User: The target is a tetratricopeptide repeat-containing protein from Candidatus Chrysopegis kryptomonas: MPKEAVKIFEKIYETYPNTKEGMNSLFMLGFIHANELNDYKKAKIYYQKFIEKYPNSELATSAKFELENLGKEPEKIIQR

The starting design is an antibody Fv: VH: QVQLVQSGAEVKKPGASVKVSCKASGYNVPVAIIHWVRQAPGQGLEWIGKIFRYFGITHFNQKFEDRATLTVDRSTSTVYMELSSLRSEDTAVYYCAKQYRRYLDYWGQGTTVTVSS VL: DIQMTQSPSSLSASVGDRVTITCRTSGNVYKDIAWYQQKPGKAPKLLIYNAANLRDAVPSRFSGSGSGTDYTLTISSLQPEDFATYYCQHLHNGRITFGGGTKVEIK

Folding the sequences together gives this model.
């Protein structure tokens, strides 16, 4: 139920943005849109917001990696 | 190179439980979806469920929902699949596999589970 | 959920033959089909994603095509290492469904 999961994660992020749960929820919004919902436009928006909001978090490098590789074929993924 | 390494073969009696591990090595894949798929002798692939490795969120095939548990140890990048109340028909090779977008790009080597009295 | 029907369930062929395997879906999957090769005693290996895109290092004799509910995997000139079981796959509402498999045997 990816669309139901999105609603839950949006609520957690909007309600508790200054918590680890809020941070994790925003990352999950990008991740679900990219991998479950095949919606790269929304995934990009969520990952950009994540990087802006949580630039020093433990997930920031992962969000940048995901953003750089949105829509790329698996053979074209560049690891840095 | 991404590599998924699974724990060794198991022999169990009916009614017991089995816990199979799947550890990523070779690459940093901190956030990933890991699937579990089994294959009974001479049969096709059967999806069991998945876990979001970093977050611990799970989703199951309804057939296994009452008996399967997926967990993660983030410190070791290891995912565990536990199947309880084993029956002889649970005899199979159990695979873990990593999702990329909408398909499974890397698979573990498989773990044979034999359930016999 | 989306049901996946593979045909044939098995076939026998000679080296050099052209082999075609089909995967029929119960609803439109919009080319979200992957194909896997599995040799005896080994894990499945991803060959083709998005219906027609070959993964790196997959020989060019493999190709995929299709749209809507009808998809095919073709091996243009069968080689000895191609004798294996092939599976199609789709992801729908977060759930993975595999086709029943097609075993390609040496004649």
């Amino acid at each position: 139920m990816p669309k139901e999961a999105v609603k839950i994660f949006e609520k957690i992020y909007e309600t508790y943005p200054n918590t680890k749960e809020g941070m994790n929820s925003l990352f999950m919004l990008g991740f679900i849109h990219a991998n479950e919902l095949n919606d790269y436009k929304k995934a990009k928006i969520y990952y950009q917001k994540f990087i802006e909001k949580y630039p020093n978090s433990e997930l920031a490098t992962s969000a940048k990696f995901e953003l750089e590789n949105l829509g790329k074929e698996p053979e074209k993924i560049i690891q840095r | 190179q991404v590599q998924l390494v699974q724990s060794g073969a198991e022999v169990k009696k009916p009614g017991a439980s089995v816990k199979v591990s799947c550890k990523a090595s070779g690459y940093n894949v901190p956030v990933a979806i890991i699937h579990w798929v089994r294959q009974a002798p001479g049969q096709g692939l059967e999806w069991i469920g998945k876990i979001f490795r970093y977050f611990g969120i799970t989703h199951f095939n309804q057939k296994f929902e009452d008996r399967a548990t997926l967990t993660v140890d983030r410190s070791t990048s290891t995912v565990y699949m536990e199947l309880s109340s084993l029956r002889s028909e649970d005899t199979a090779v159990y695979y873990c596999a990593k999702q990329y977008r909408r398909y499974l790009d890397y698979w573990g080597q498989g773990t044979t589970v034999t359930v016999s009295s | 959920d989306i049901q996946m029907t593979q045909s044939p369930s098995s076939l026998s062929a000679s080296v050099g033959d052209r082999v075609t395997i089909t995967c029929r879906t119960s609803g439109n999957v919009y080319k979200d089909i992957a194909w896997y090769q599995q040799k005896p005693g080994k894990a499945p290996k991803l060959l083709i994603y998005n219906a027609a895109n070959l993964r790196d290092a997959v020989p060019s004799r493999f190709s995929g095509s299709g749209s809507g509910t009808d998809y095919t995997l073709t091996i243009s000139s069968l080689q000895p290492e191609d004798f294996a079981t092939y599976y199609c796959q789709h992801l729908h509402n977060g759930r993975i469904t595999f086709g029943g498999g097609t075993k390609v045997e040496i004649k």

How does it sit on the target?

Advisor: All structures and binding effects here are predicted, not measured. Antibody residues carry H: or L: and are numbered sequentially along each chain; unprefixed residues are the target's.

CDR-H1 and CDR-H2 cover a hydrophobic patch of Phe27, Met28, Phe31 and Leu59, while H:Lys50 pairs with Glu36. CDR-H3 hydrogen-bonds to Asn35 and Glu36 and, together with the light chain, meets the loop around Pro74.

User: What happens with L:L91S and L:G94N?

Advisor: In CDR-L3, L:Leu91 grazes Glu36, and L:Gly94 grazes Pro2 and Glu36. The pair underperforms in silico, so the starting design remains the parent. L:Ser91 has no lasting contact, and L:Asn94 only brushes Met1 and Glu36. CDR-H3 loses contacts with Asn35, Asn38 and Pro74, suggesting that one or both substitutions unsettle that loop.

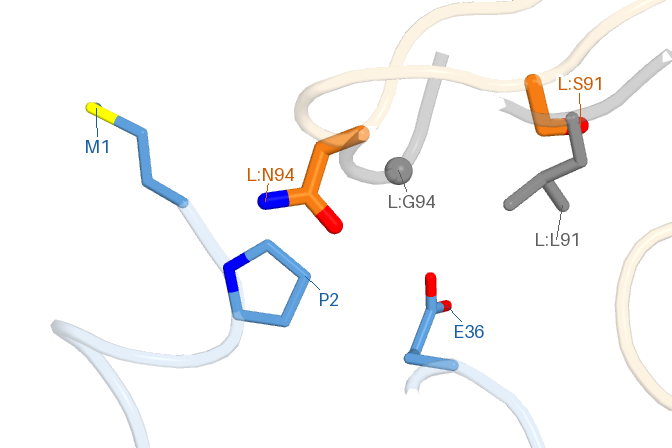
L:L91S and L:G94N near Met1, Pro2 and Glu36, with old side chains gray, new ones orange and target residues blue. Only one of the repeated predictions is pictured each time, with dashes for its possible hydrogen bonds; the text counts only contacts that most of the models share.

User: And H:F52Y with H:Y103I?

Advisor: H:Phe52 in CDR-H2 rests on Met28 and Phe31, and H:Tyr103 in CDR-H3 on Pro74. The modelled interface improves, and both substitutions enter the parent. H:Tyr52 keeps the packing and adds a hydrogen bond to Glu36, while H:Ile103 scarcely reaches Pro74. The new hydroxyl plausibly helps, but this step cannot separate the two changes.

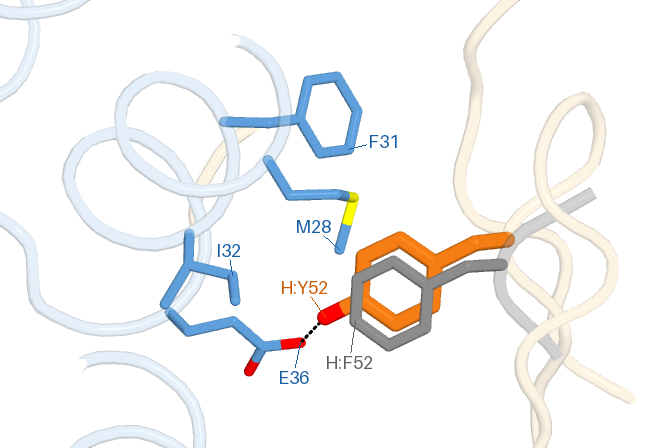
H:F52Y beside Met28, Phe31, Ile32 and Glu36.

User: What about L:Y49V with L:L91I?

Advisor: Framework residue L:Tyr49 lies against Pro74, and L:Leu91 skims Glu36. The combination is predicted to be neutral, and the parent stays. Both replacements keep those contacts. Hydrogen bonds shift elsewhere, with H:Tyr100 trading the backbone of Lys72 for that of Asn69, so gains and losses may cancel.

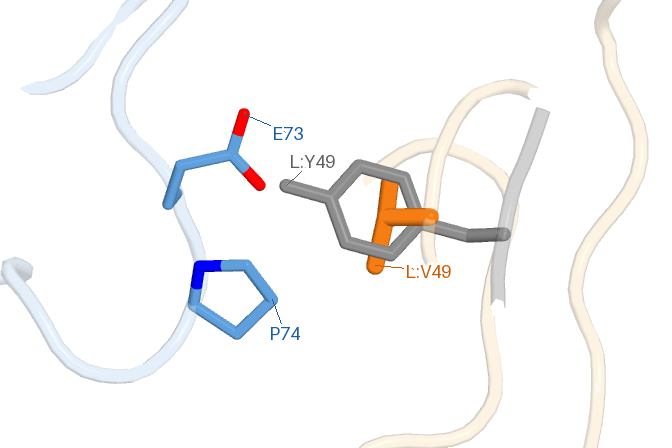
L:Y49V beside Glu73 and Pro74.

User: How does L:R55L fare?

Advisor: L:Arg55 in CDR-L2 makes only glancing contact with Pro74, Glu75 and Ile77. Leucine comes out ahead in the prediction and is kept. It settles against Glu75, and H:Tyr100 gains a hydrogen bond to the Asn69 backbone. A compact hydrophobic side chain probably fits here better than a long charged one, despite the nearby acid.

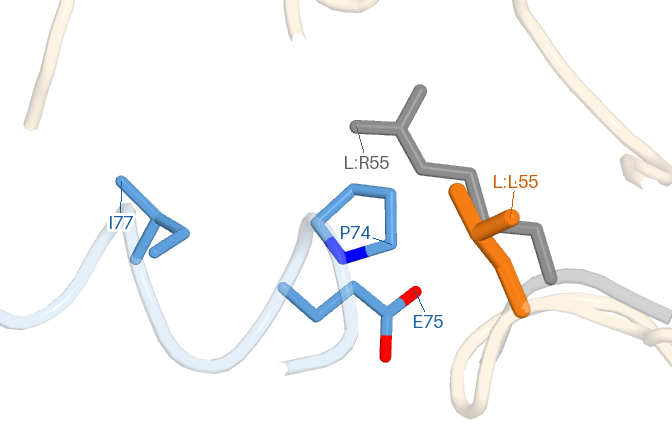
L:R55L near Pro74, Glu75 and Ile77.

User: What does L:Y49V do alone on this parent?

Advisor: The tyrosine still rests on Pro74. This time the modelled interface deteriorates, and valine is dropped. It contacts Glu75 instead, and although CDR-H3 picks up Ile78, H:Tyr100 loses its backbone partners and H:Phe55 leaves Leu59. Since the earlier pairing is neutral, the cost of losing the ring may depend on the residues at L:55 and L:91.

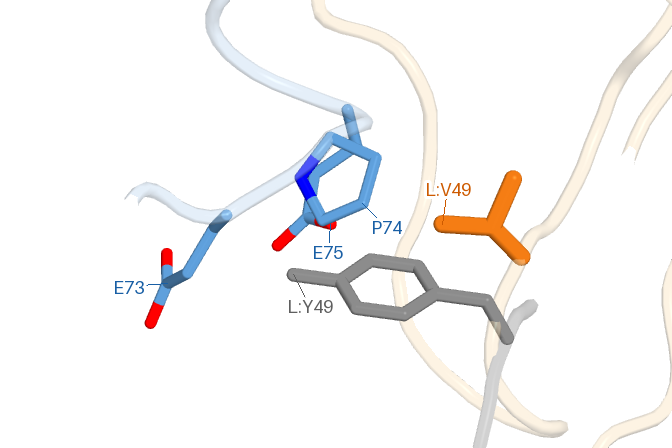
L:Y49V with Glu73, Pro74 and Glu75.

User: And H:P30R?

Advisor: H:Pro30 in CDR-H1 sits against Ser62. Arginine outperforms it in silico and joins the parent. H:Arg30 hydrogen-bonds to the Glu58 backbone. H:Asn28 now bonds to Ser62 and Glu66 and lies against Phe65, while H:Val29 lets go of Ser62 and Phe65. Removing the rigid proline may allow the loop to reseat.

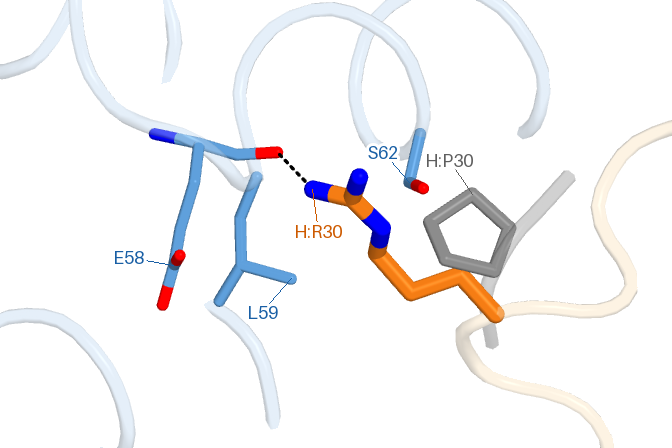
H:P30R near Glu58, Leu59 and Ser62.

User: What follows from H:Y27P with L:L55W?

Advisor: H:Tyr27 in CDR-H1 spans Phe65, Ile77 and Gln79, and L:Leu55 touches Glu75. The prediction comes out level, so neither is adopted. Proline retains only Phe65, and tryptophan moves onto Pro74. New packing elsewhere, including L:Asn93 on Met1, may offset the losses.

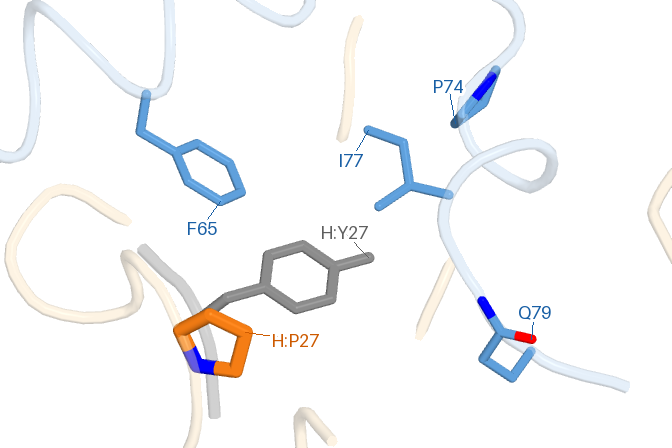
H:Y27P among Phe65, Pro74, Ile77 and Gln79.

User: What about H:Y54F?

Advisor: H:Tyr54 in CDR-H2 hydrogen-bonds to Glu58 and leans on Glu58 and Leu59. The substitution is predicted to be neutral, and tyrosine stays. Phenylalanine keeps the packing without the bond, so the hydroxyl seems dispensable.

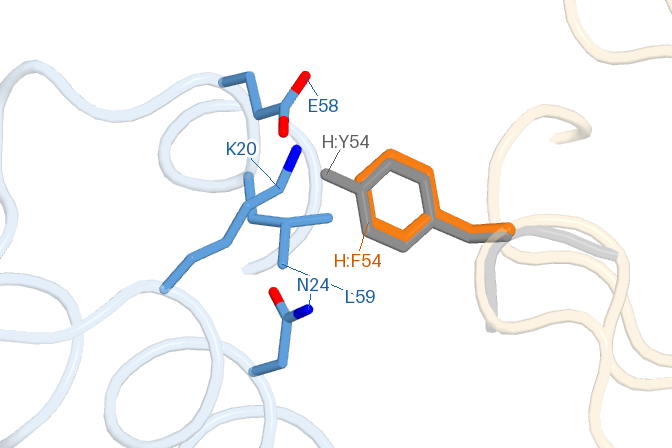
H:Y54F near Lys20, Asn24, Glu58 and Leu59.

User: And H:R101H with L:Y49F?

Advisor: H:Arg101 in CDR-H3 touches Ala34 and Tyr40, bonds to Asn35 and the Asn69 backbone, and forms a salt bridge with Glu66. L:Tyr49 covers Glu73 and Pro74. The modelled interface holds about steady, leaving the parent unchanged. Histidine loses the salt bridge but keeps the bond from its own backbone to Asn35, bonds to Tyr40 and reaches Leu70 and Gly71, which may compensate. L:Phe49 packs as tyrosine does.

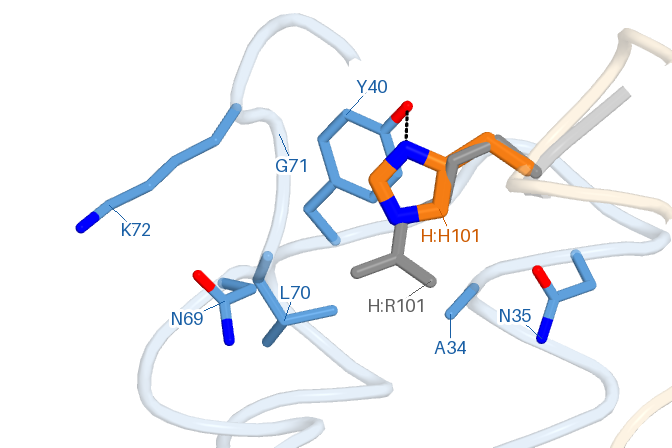
H:R101H among Ala34, Asn35, Tyr40 and Asn69 through Lys72.

User: How does H:Y54W compare?

Advisor: The parent's tyrosine engages Glu58 and Leu59 as before. Tryptophan roughly ties in silico and is not kept. It preserves the packing and hydrogen-bonds to Asn24 instead of Glu58. All three aromatics perform alike, suggesting that ring packing matters more than the polar partner.

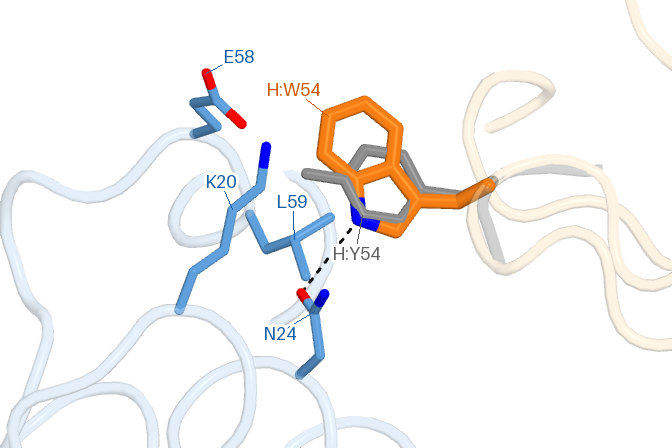
H:Y54W near Lys20, Asn24, Glu58 and Leu59.

User: And H:R30K?

Advisor: H:Arg30 bonds to the Glu58 backbone. The prediction is essentially unchanged, so arginine remains. Lysine makes the same bond, and either flexible donor apparently serves.

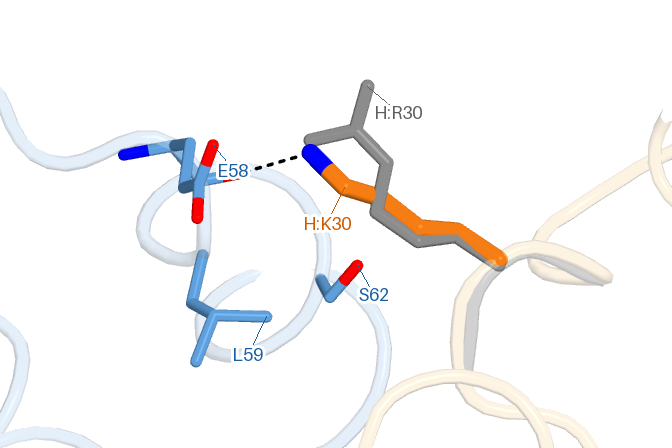
H:R30K beside Glu58, Leu59 and Ser62.

User: What does H:R102Y do?

Advisor: H:Arg102 in CDR-H3 bonds to the Glu36 backbone and rests on Asn38. Tyrosine comes out far behind in the prediction and is discarded. It merely brushes Asn35, while neighbouring H:Arg101 gains a bond to Tyr40 but loses its Ala34 contact, its side-chain bond to Asn35 and its salt bridge. Arginine probably suits the exposed carbonyl at this helix end and steadies the loop.

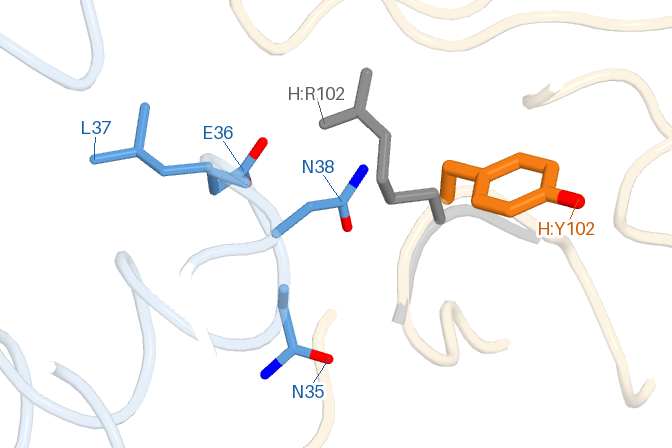
H:R102Y near Asn35, Glu36, Leu37 and Asn38.

User: What if H:R102Y comes with L:N93L?

Advisor: H:Arg102 starts with the same contacts, and L:Asn93 in CDR-L3 skims Met1 and Pro2. This pair is predicted to be strongly deleterious, and the parent stands. Leucine lies against Pro2, but tyrosine hardly reaches Asn38, and H:Arg101 suffers the same losses. Given the previous step, H:R102Y is the likely cause.

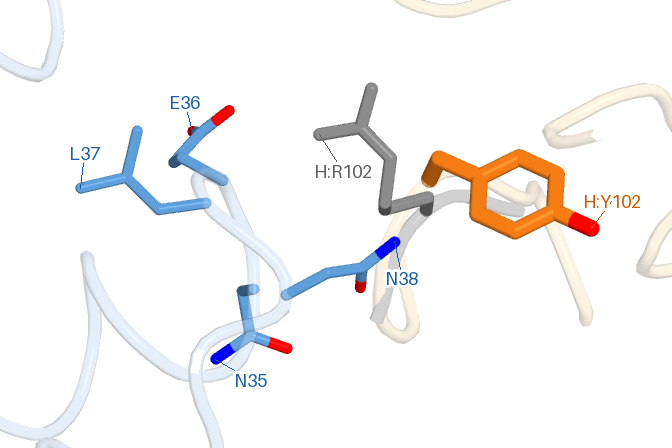
H:R102Y in the paired step, with Asn35, Glu36, Leu37 and Asn38.

User: How about H:Q99V?

Advisor: H:Gln99 in CDR-H3 hydrogen-bonds to the Asn35 backbone. Valine underperforms in silico by a wide margin and is rejected. It has no stable target contact, and H:Arg101 loses Ala34 and its side-chain bond to Asn35. Valine's short, nonpolar side chain cannot replace glutamine's bond, which probably helps position the loop.

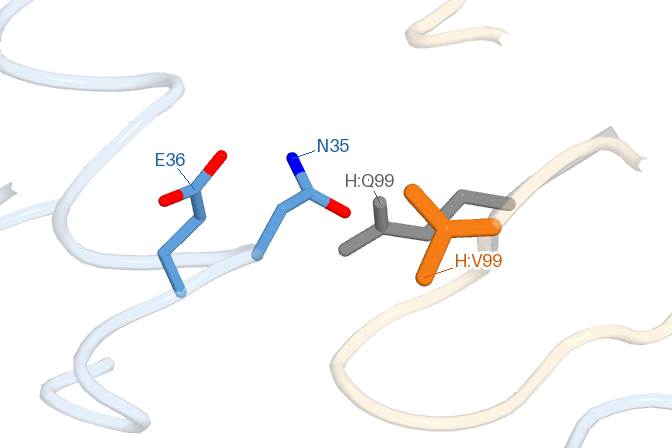
H:Q99V beside Asn35 and Glu36.

User: And H:K50N?

Advisor: H:Lys50 in CDR-H2 forms a salt bridge with Glu36. The substitution is predicted to be deleterious, so lysine stays. Asparagine makes no persistent contact, and H:Gln99 loses its bond to Asn35. The site likely needs lysine's reach and charge.

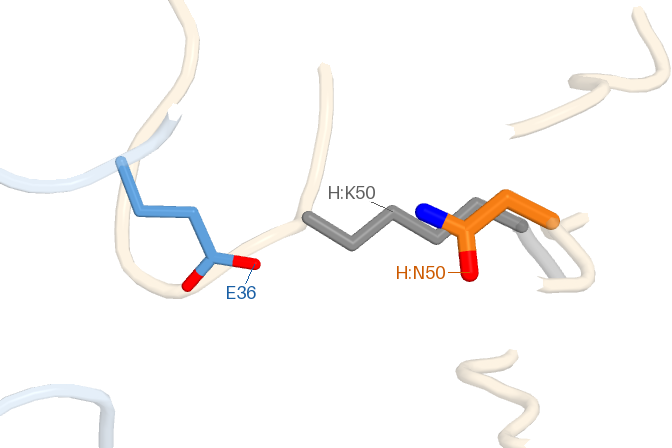
H:K50N beside Glu36.

User: Which design is best overall?

Advisor: The one carrying H:P30R, H:F52Y, H:Y103I and L:R55L comes out far ahead of the start in the prediction, with a confidently modelled interface: VH: QVQLVQSGAEVKKPGASVKVSCKASGYNVRVAIIHWVRQAPGQGLEWIGKIYRYFGITHFNQKFEDRATLTVDRSTSTVYMELSSLRSEDTAVYYCAKQYRRILDYWGQGTTVTVSS VL: DIQMTQSPSSLSASVGDRVTITCRTSGNVYKDIAWYQQKPGKAPKLLIYNAANLLDAVPSRFSGSGSGTDYTLTISSLQPEDFATYYCQHLHNGRITFGGGTKVEIK

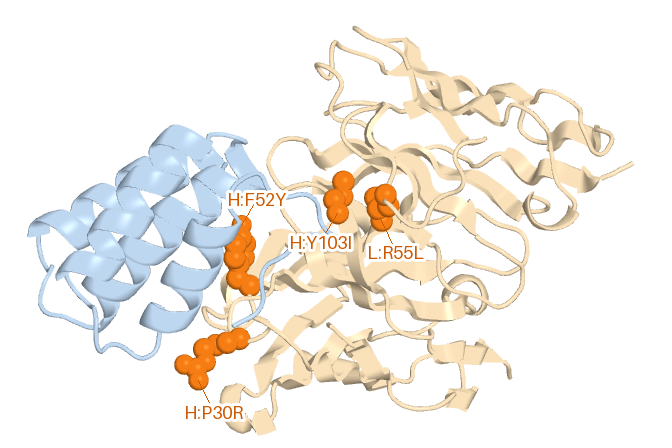
The final complex, with the target pale blue, the binder pale orange and side chains that differ from the start as orange spheres.

User: What does this target want from a binder?

Advisor: The predictions favor long polar side chains around Asn35 and Glu36: H:Lys50 for the salt bridge, and H:Gln99 and H:Arg102 for bonds to the target backbone. Over the hydrophobic patch, the best model places H:Val31, H:Ile33, H:Phe55 and H:Tyr52, whose predicted benefit is seen only together with H:Ile103. Arginine or lysine suits H:30, leucine suits L:55, and any of the three aromatics serves at H:54.

The predictions argue against shortening H:50 or H:99, putting tyrosine at H:102, combining L:L91S with L:G94N, or introducing L:Y49V alone. Each of these also costs CDR-H3 contacts away from the substituted residue, so that loop's fit appears worth protecting.